The target was a cupredoxin domain-containing protein from Planktotalea arctica, and the binder was a nanobody.

Target sequence: MFKPVIFSLAAFAASLATSASAAEHEILFVEGGFFPAVTYLAAGDVVTFTNLTDSTVEAEAGDESWQTGQLNVNATYTLTVTAATGLAFAYATDPEKSGALSFDPAPINN

Starting nanobody: DVQLQASGGGSVQAGGSLRLSCVASQNIDSSNPMGWYRQVPGSQRERVALIFNRYILYAGSVEGRFTISRDNAKNSIYLQMNNLKPEDSAVYYCRAFGYDDYWGQGTQVTVSS

Folding the sequences together gives this model.
Amino acid sequence: MFKPVIFSLAAFAASLATSASAAEHEILFVEGGFFPAVTYLAAGDVVTFTNLTDSTVEAEAGDESWQTGQLNVNATYTLTVTAATGLAFAYATDPEKSGALSFDPAPINN
Amino acid sequence: DVQLQASGGGSVQAGGSLRLSCVASQNIDSSNPMGWYRQVPGSQRERVALIFNRYILYAGSVEGRFTISRDNAKNSIYLQMNNLKPEDSAVYYCRAFGYDDYWGQGTQVTVSS
């Protein structure tokens, strides 16, 4: 998949009145796991994974519905979320370093 | 409830410099990632720079020319943009993300050849 700094999900432009509902989310591979650990989103949203660690990493969904493939340092992978997208995921080499996607509303944090 | 205010955009000749500032309305935990993004009308938004704890990442097209920095006491991040090129012309947005996701309103940067 070609992943330039320019990504195309035709529906996410904020200035377009008809199709600007898809949100862009970022998930970072870091030494302790994923940040954020839980990403609240909706079907149709886009998630970009970025490897900030100092080694090659890979994330896999627990239900095997998606994976990032191996990501070299600073590399990215973009996932378009659907209703069928597996929500739990982890480092391929360390399943205790886990994360989640959630279709629930984000908790209110005051 | 957190609002981000971006400023410092403007017009400059190619080769020039600008410094963008982004101030958060509330204290944002220094461990939350913040970054600068830019968008040219009709194109998708691109990440320019990211700062998160000790991690700093730049887009390849700006590496060596742009520097992101963070001042936690002022709830601010900055983008020093040197050796500007016409292709750097865009609306620049600051973002803070993590548990919640906040965007600034953007500041226009225009670089004339």

The site spanned strands carrying target Glu24, Glu26, Leu28, Val38 and Tyr40, and loops carrying Val30, Phe35, Ala37, Leu52, Asp54 and Pro107. Numbering ran sequentially along each chain and followed no antibody scheme.

All structures and binding effects described here were computed predictions, and none was measured. A script made each candidate by changing the best design so far, called the template.

## Candidate 1: F97M+Y99D

Two aromatic residues in the binder's CDR3 were replaced, Phe97 by flexible methionine and Tyr99 by acidic aspartate. Their original contacts were unknown, because the starting nanobody had no reliable placement on the target. The candidate ranked lower. It could not be placed reliably either, so no contact explained the result.

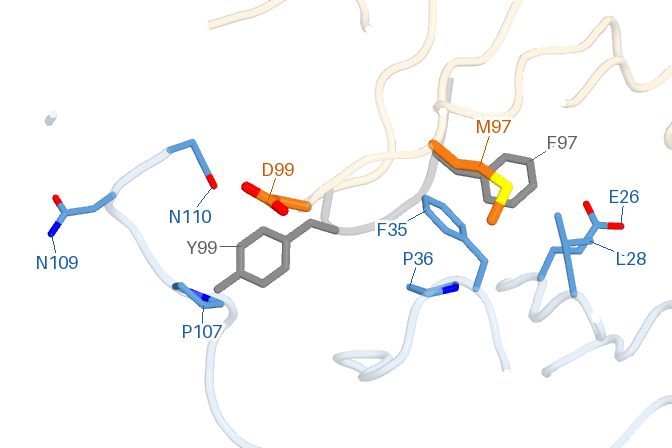
F97M+Y99D near target Glu26, Leu28, Phe35 and Pro107, with old side chains in gray, new ones in orange and target residues in blue. Here and below, any dashes link polar atoms that lie close in one sampled model; the description keeps to bonds found in a majority of the models.

## Candidate 2: Y55F

This change removed the hydroxyl from CDR2 Tyr55, which had no assignable partner. Predicted affinity decreased. The hydroxyl may have been useful, but with the binding mode still unsettled, its role could not be read.

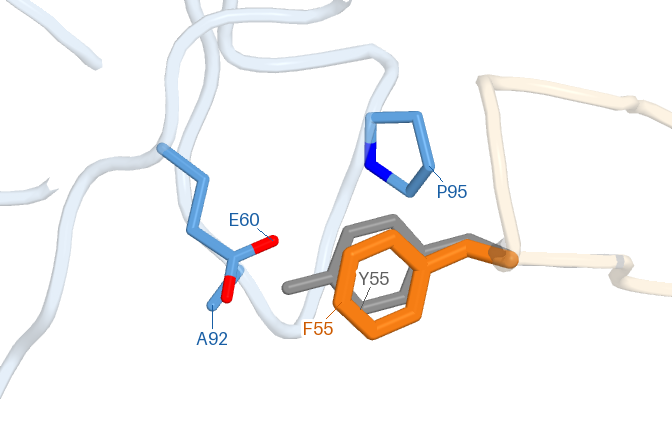
Y55F near target Glu60, Ala92 and Pro95, with the old binder laid onto the new pose.

## Candidate 3: Y55P+R95E+F97P+D100E

Prolines replaced binder Tyr55 and Phe97, while glutamates reversed the charge of Arg95 and lengthened Asp100. None of the old residues had dependable contacts. The candidate was predicted to bind worse, and its position remained uncertain. Proline restricts the backbone and may have distorted the loops, though no change was isolated.

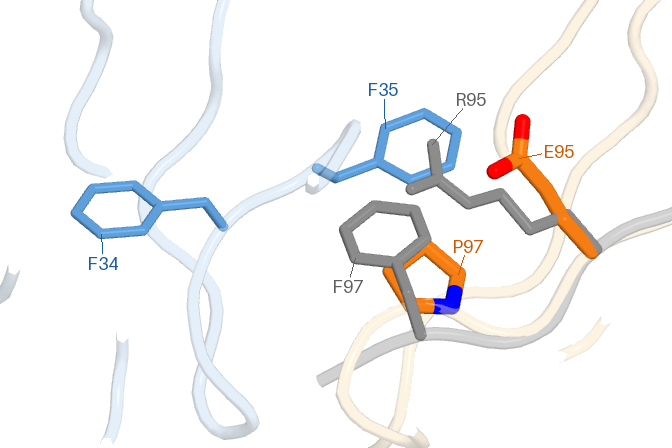
F97P+R95E near target Phe34 and Phe35, with the old binder laid onto the new pose.

## Candidate 4: L50F+R54P+Y55R+G98R

In CDR2, Leu50 became phenylalanine, Arg54 proline and Tyr55 arginine, and in CDR3, Gly98 became arginine. What these residues had touched was undetermined. By the model, this candidate was less likely to bind. No trustworthy interface emerged to show why.

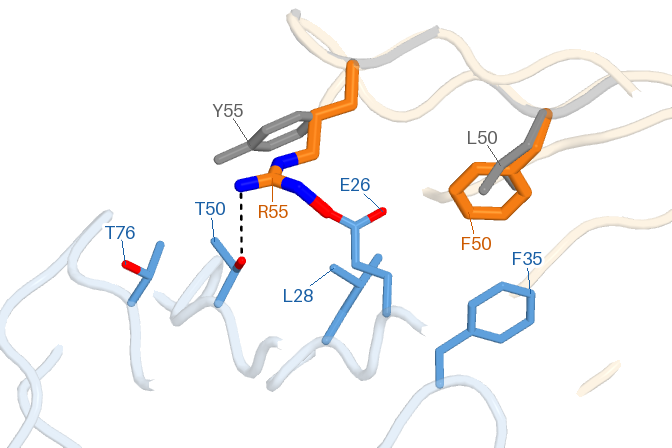
Y55R+L50F near target Glu26, Leu28, Phe35 and Thr50, with the old binder laid onto the new pose.

## Candidate 5: L50T+L57F+Y99V+D101G

Binder Leu50, Tyr99 and Asp101 gave way to smaller residues, and Leu57 to an aromatic one, again with no established contacts beforehand. The combination ranked lower and found no clear docking arrangement, leaving the cause open. The starting nanobody remained the template.

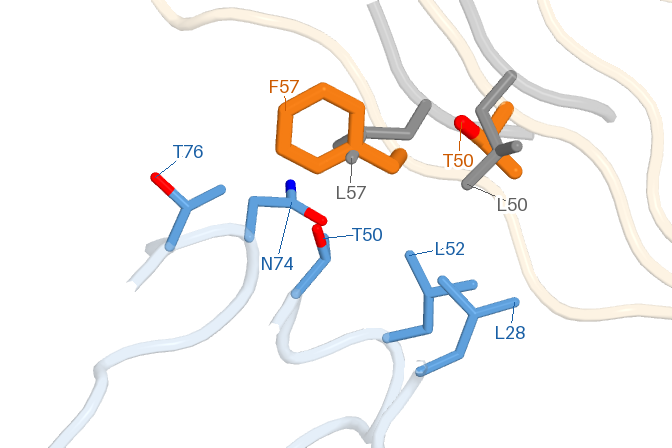
L57F+L50T near target Leu28, Thr50, Leu52 and Asn74.

## Candidate 6: D29G+Y55K+R95K+F97M

CDR1 Asp29 became glycine, binder Tyr55 and Arg95 became lysines, and Phe97 became methionine. The old side chains had no defined partners. Predicted affinity increased, and this candidate became the template.

The nanobody now had a credible position. Its Lys55 formed a salt bridge with target Asp54, and its Lys95 another with target Glu26. Binder Met97 lay against target Glu26, Leu28 and Phe35, while Gly29 made no consistent contact. Complementary charges beside a nonpolar patch plausibly settled the interface. No single change could take the credit, and F97M had not been enough alongside Y99D in candidate 1.

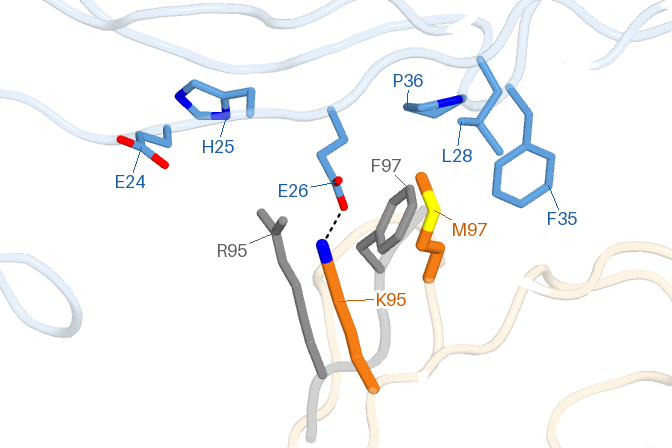
F97M+R95K near target Glu24, Glu26, Leu28 and Phe35.

## Candidate 7: F52L+L57Y

In CDR2, Phe52 had rested on target Val30, and Leu57 on target Leu52 and Asn74. With leucine and tyrosine in their respective places, the candidate ranked far lower. The defined binding mode was lost. A smaller residue at 52 may have left a gap, or a larger one at 57 may have crowded the surface.

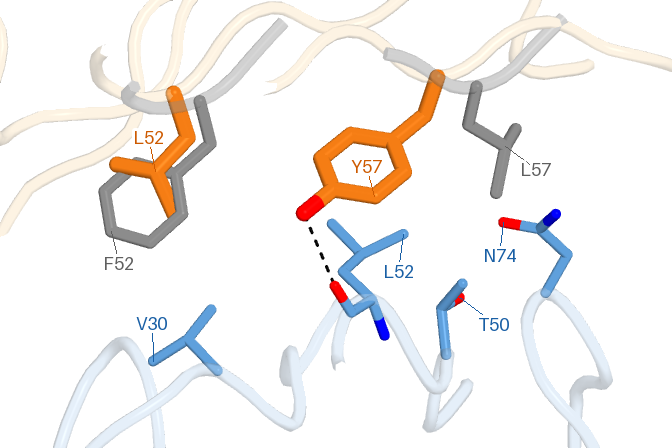
L57Y+F52L near target Val30, Leu52 and Asn74.

## Candidate 8: K95S+Y99T

Small hydroxyl-bearing residues replaced binder Lys95, the salt-bridge partner of target Glu26, and Tyr99, which only grazed target Asn109. The candidate was predicted to bind worse and could not be positioned with confidence. Loss of the charge pair seemed the likelier cause, although the changes were not tested apart.

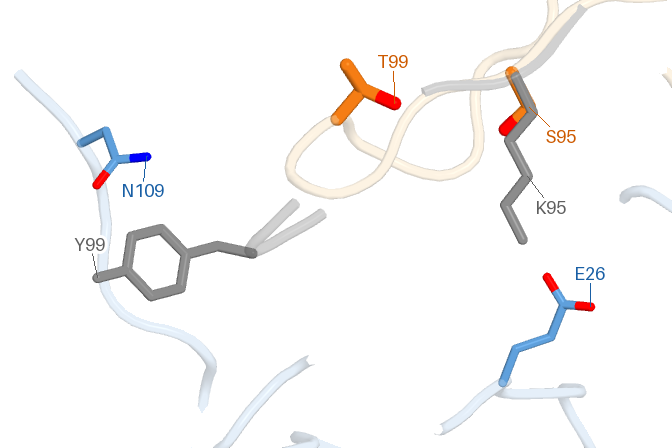
Y99T+K95S near target Glu26 and Asn109, with the variant laid onto the template's pose.

## Candidate 9: M97S

Serine replaced binder Met97, which had contacted target Glu26, Leu28 and Phe35. Predicted affinity decreased sharply, and no dependable interface remained. Serine was probably too short and polar to cover the leucine and phenylalanine.

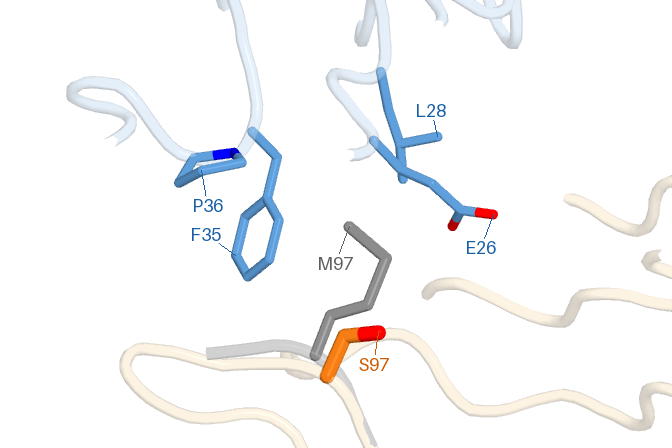
M97S near target Glu26, Leu28, Phe35 and Pro36.

## Candidate 10: M97Y

The same methionine, seated against target Glu26, Leu28 and Phe35, was changed to tyrosine. This candidate ranked far lower, with an uncertain placement. Taken with the serine result, this suggested that the spot needed a nonpolar chain able to adapt its shape, which a rigid ring with a hydroxyl could not supply.

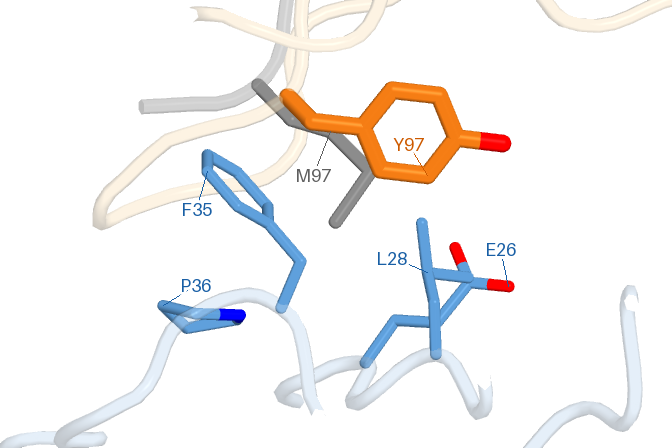
M97Y near target Glu26, Leu28, Phe35 and Pro36.

## Candidate 11: N32R+F52N+L57V+K95F

Before these changes, binder Asn32 had brushed target Phe35, and binder Phe52 had covered target Val30. Binder Leu57 had met target Leu52 and Asn74, and Lys95 had paired with target Glu26. The model rated the candidate much less likely to bind and gave it no firm position. Removing a positive charge while trimming two nonpolar side chains could account for this, but their shares were unknown.

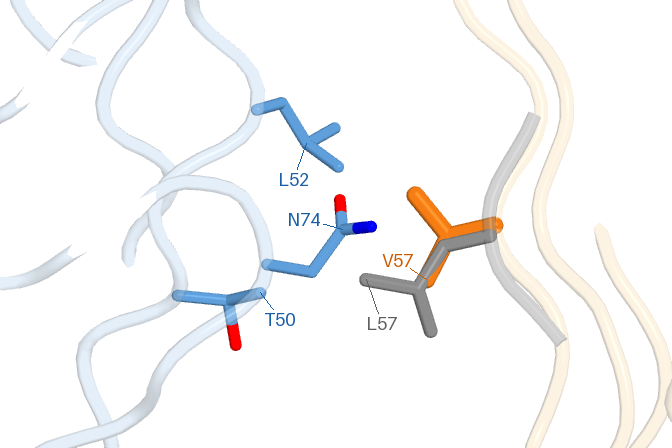
L57V near target Thr50, Leu52 and Asn74, with the variant laid onto the template's pose.

## Candidate 12: P33W+L50W+K55S+M97H

Tryptophans replaced binder Pro33, which lay on target Leu28 and Phe35, and binder Leu50, which lay on target Leu28 and Leu52. Serine replaced Lys55, the partner of target Asp54, and histidine replaced Met97 over target Glu26, Leu28 and Phe35. Predicted affinity decreased greatly, and new contacts could not be assigned. Three new rings around target Leu28 may have overfilled the space, and serine could not keep the salt bridge.

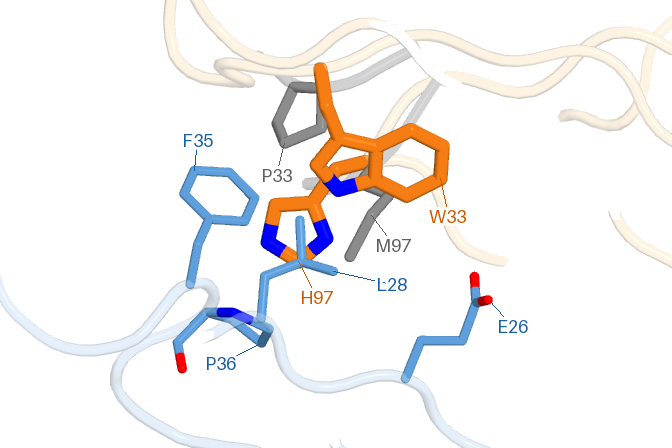
M97H+P33W near target Glu26, Leu28 and Phe35, with the variant laid onto the template's pose.

## Candidate 13: F52Y

A hydroxyl was added to binder Phe52, whose ring sat against target Val30. The candidate ranked higher and became the template. Tyr52 kept that contact and also reached target Leu52. This isolated change probably helped by preserving the ring while extending it across more of the surface.

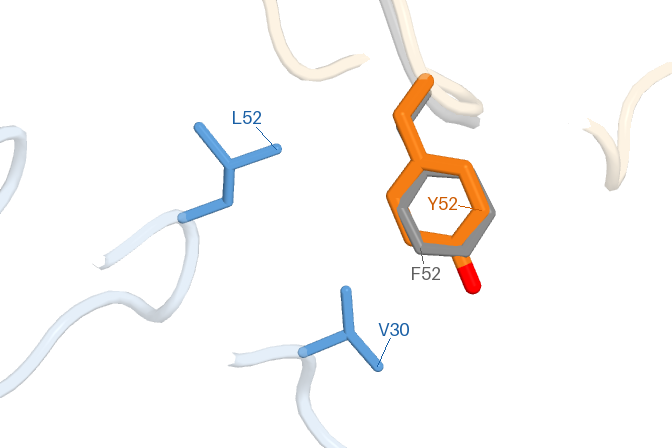
F52Y near target Val30 and Leu52.

## Candidate 14: Y99D+D100Y

Neighbouring CDR3 residues swapped identities. Tyr99 had only skimmed target Pro107 in this template, and Asp100 had made marginal contact with target Ala106 and Asn109. The candidate was predicted to bind far better, and both changes were carried forward.

The nanobody shifted on the target. The backbone of its Asp99 hydrogen-bonded to the backbone of target Ala37 and Val38, and its Tyr100 settled against target Tyr40 and Pro107. Elsewhere, binder Asn32 closed onto target Phe35, and Lys55 gained hydrogen bonds to the backbone of target Leu52 and Thr53. Binder Arg47 lost its hydrogen bond to target Thr50, Leu57 its packing with target Asn74, and Met97 its packing with target Glu26.

Moving the ring along by one position likely gave it a better seat and let the backbones pair. Those backbone bonds did not require an acidic side chain, and Y99D had been part of lower-ranked candidate 1, so aspartate itself could not be credited.

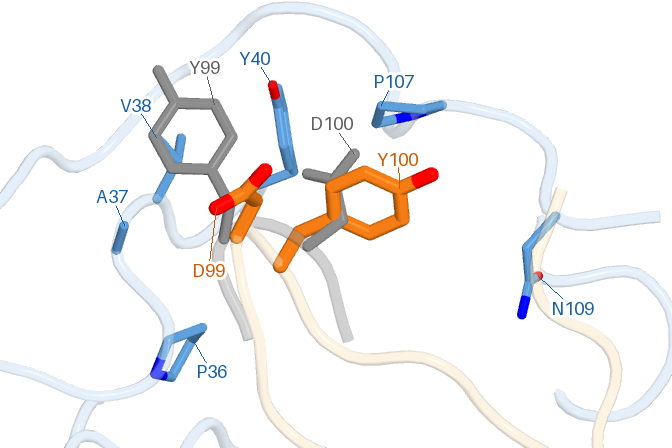
D100Y+Y99D near target Ala37, Val38, Tyr40 and Pro107, with the old binder laid onto the new pose.

## Candidate 15: I28L+S31N+N32Y+G98L

In CDR1, Ile28 had made no lasting contact, Ser31 had lightly touched target Phe35, and Asn32 had rested against that ring. CDR3 Gly98 had shared a backbone hydrogen bond with target Ala37. With all four replaced, predicted affinity increased, giving a new template.

Leu28, Asn31, Tyr32 and Leu98 of the binder repeated their predecessors' contact patterns, so the contacts did not explain the gain. Tyrosine may have offered target Phe35 a broader face, or leucine may have made CDR3 less floppy than glycine did.

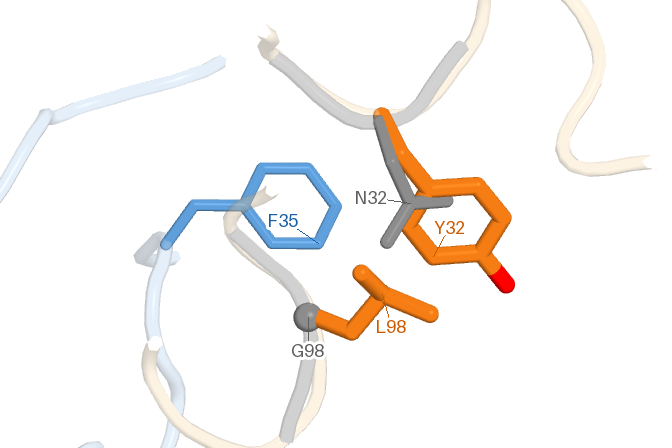
G98L+N32Y near target Phe35.

## Candidate 16: Y100I+D101G

Isoleucine replaced binder Tyr100, which lay against target Tyr40 and Pro107, and glycine replaced Asp101, which just reached target Pro36. The candidate ranked lower and was not kept. Ile100 retained the contact with target Tyr40 but lost Pro107, while Gly101 still brushed target Pro36. The shorter side chain probably could not span both partners, though added flexibility from glycine may have contributed.

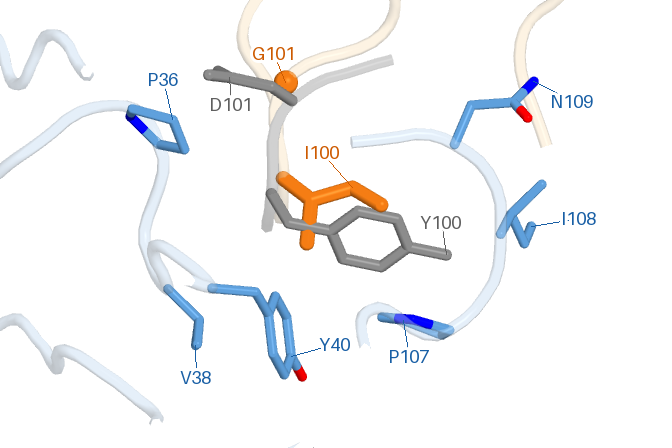
Y100I+D101G near target Pro36, Tyr40 and Pro107.

## The resulting design

Candidate 15 was the best overall, ranking far higher than the starting nanobody, with a confidently predicted interface. It carried I28L+D29G+S31N+N32Y+F52Y+Y55K+R95K+F97M+G98L+Y99D+D100Y.

Final sequence: DVQLQASGGGSVQAGGSLRLSCVASQNLGSNYPMGWYRQVPGSQRERVALIYNRKILYAGSVEGRFTISRDNAKNSIYLQMNNLKPEDSAVYYCKAMLDYDYWGQGTQVTVSS

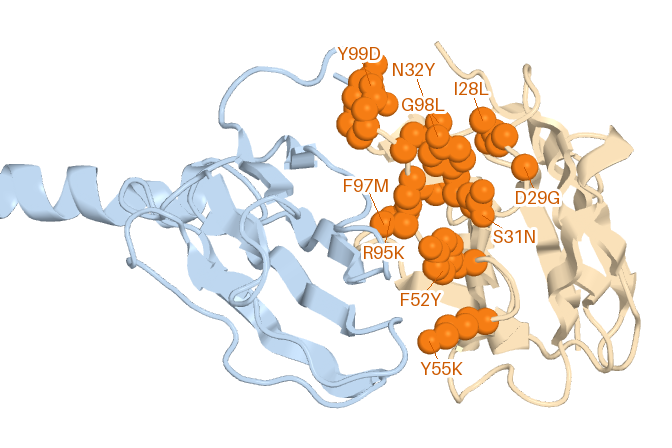
The whole final complex, with the target in pale blue, the binder in pale orange and side chains that differ from the start as orange spheres.

The predictions favored positive side chains facing the target's acids: Lys55 at target Asp54, and Lys95 with framework Arg47 at target Glu26. The unchanged framework added hydrogen bonds from Tyr37 to target Glu26 and from Gln44 to the backbone of target Ala22.

They also favored closely fitted cover for the target's nonpolar Leu28, Val30, Phe35 and Leu52, supplied by binder Tyr32, Pro33, Leu50, Tyr52, Leu57 and Met97. Single changes gave the clearest support to flexible methionine at 97 and tyrosine at 52. In CDR3, the preferred arrangement paired the backbone of residues 98 and 99 with target Ala37 and Val38, and placed an aromatic ring at 100 against target Tyr40 and Pro107.

The predictions argued against a small polar residue or a bulky ring at binder position 97. On the weaker evidence of combined changes, they also argued against removing either lysine, shrinking the aromatic residues at 52 and 100, or putting large rings at 33, 50 and 57.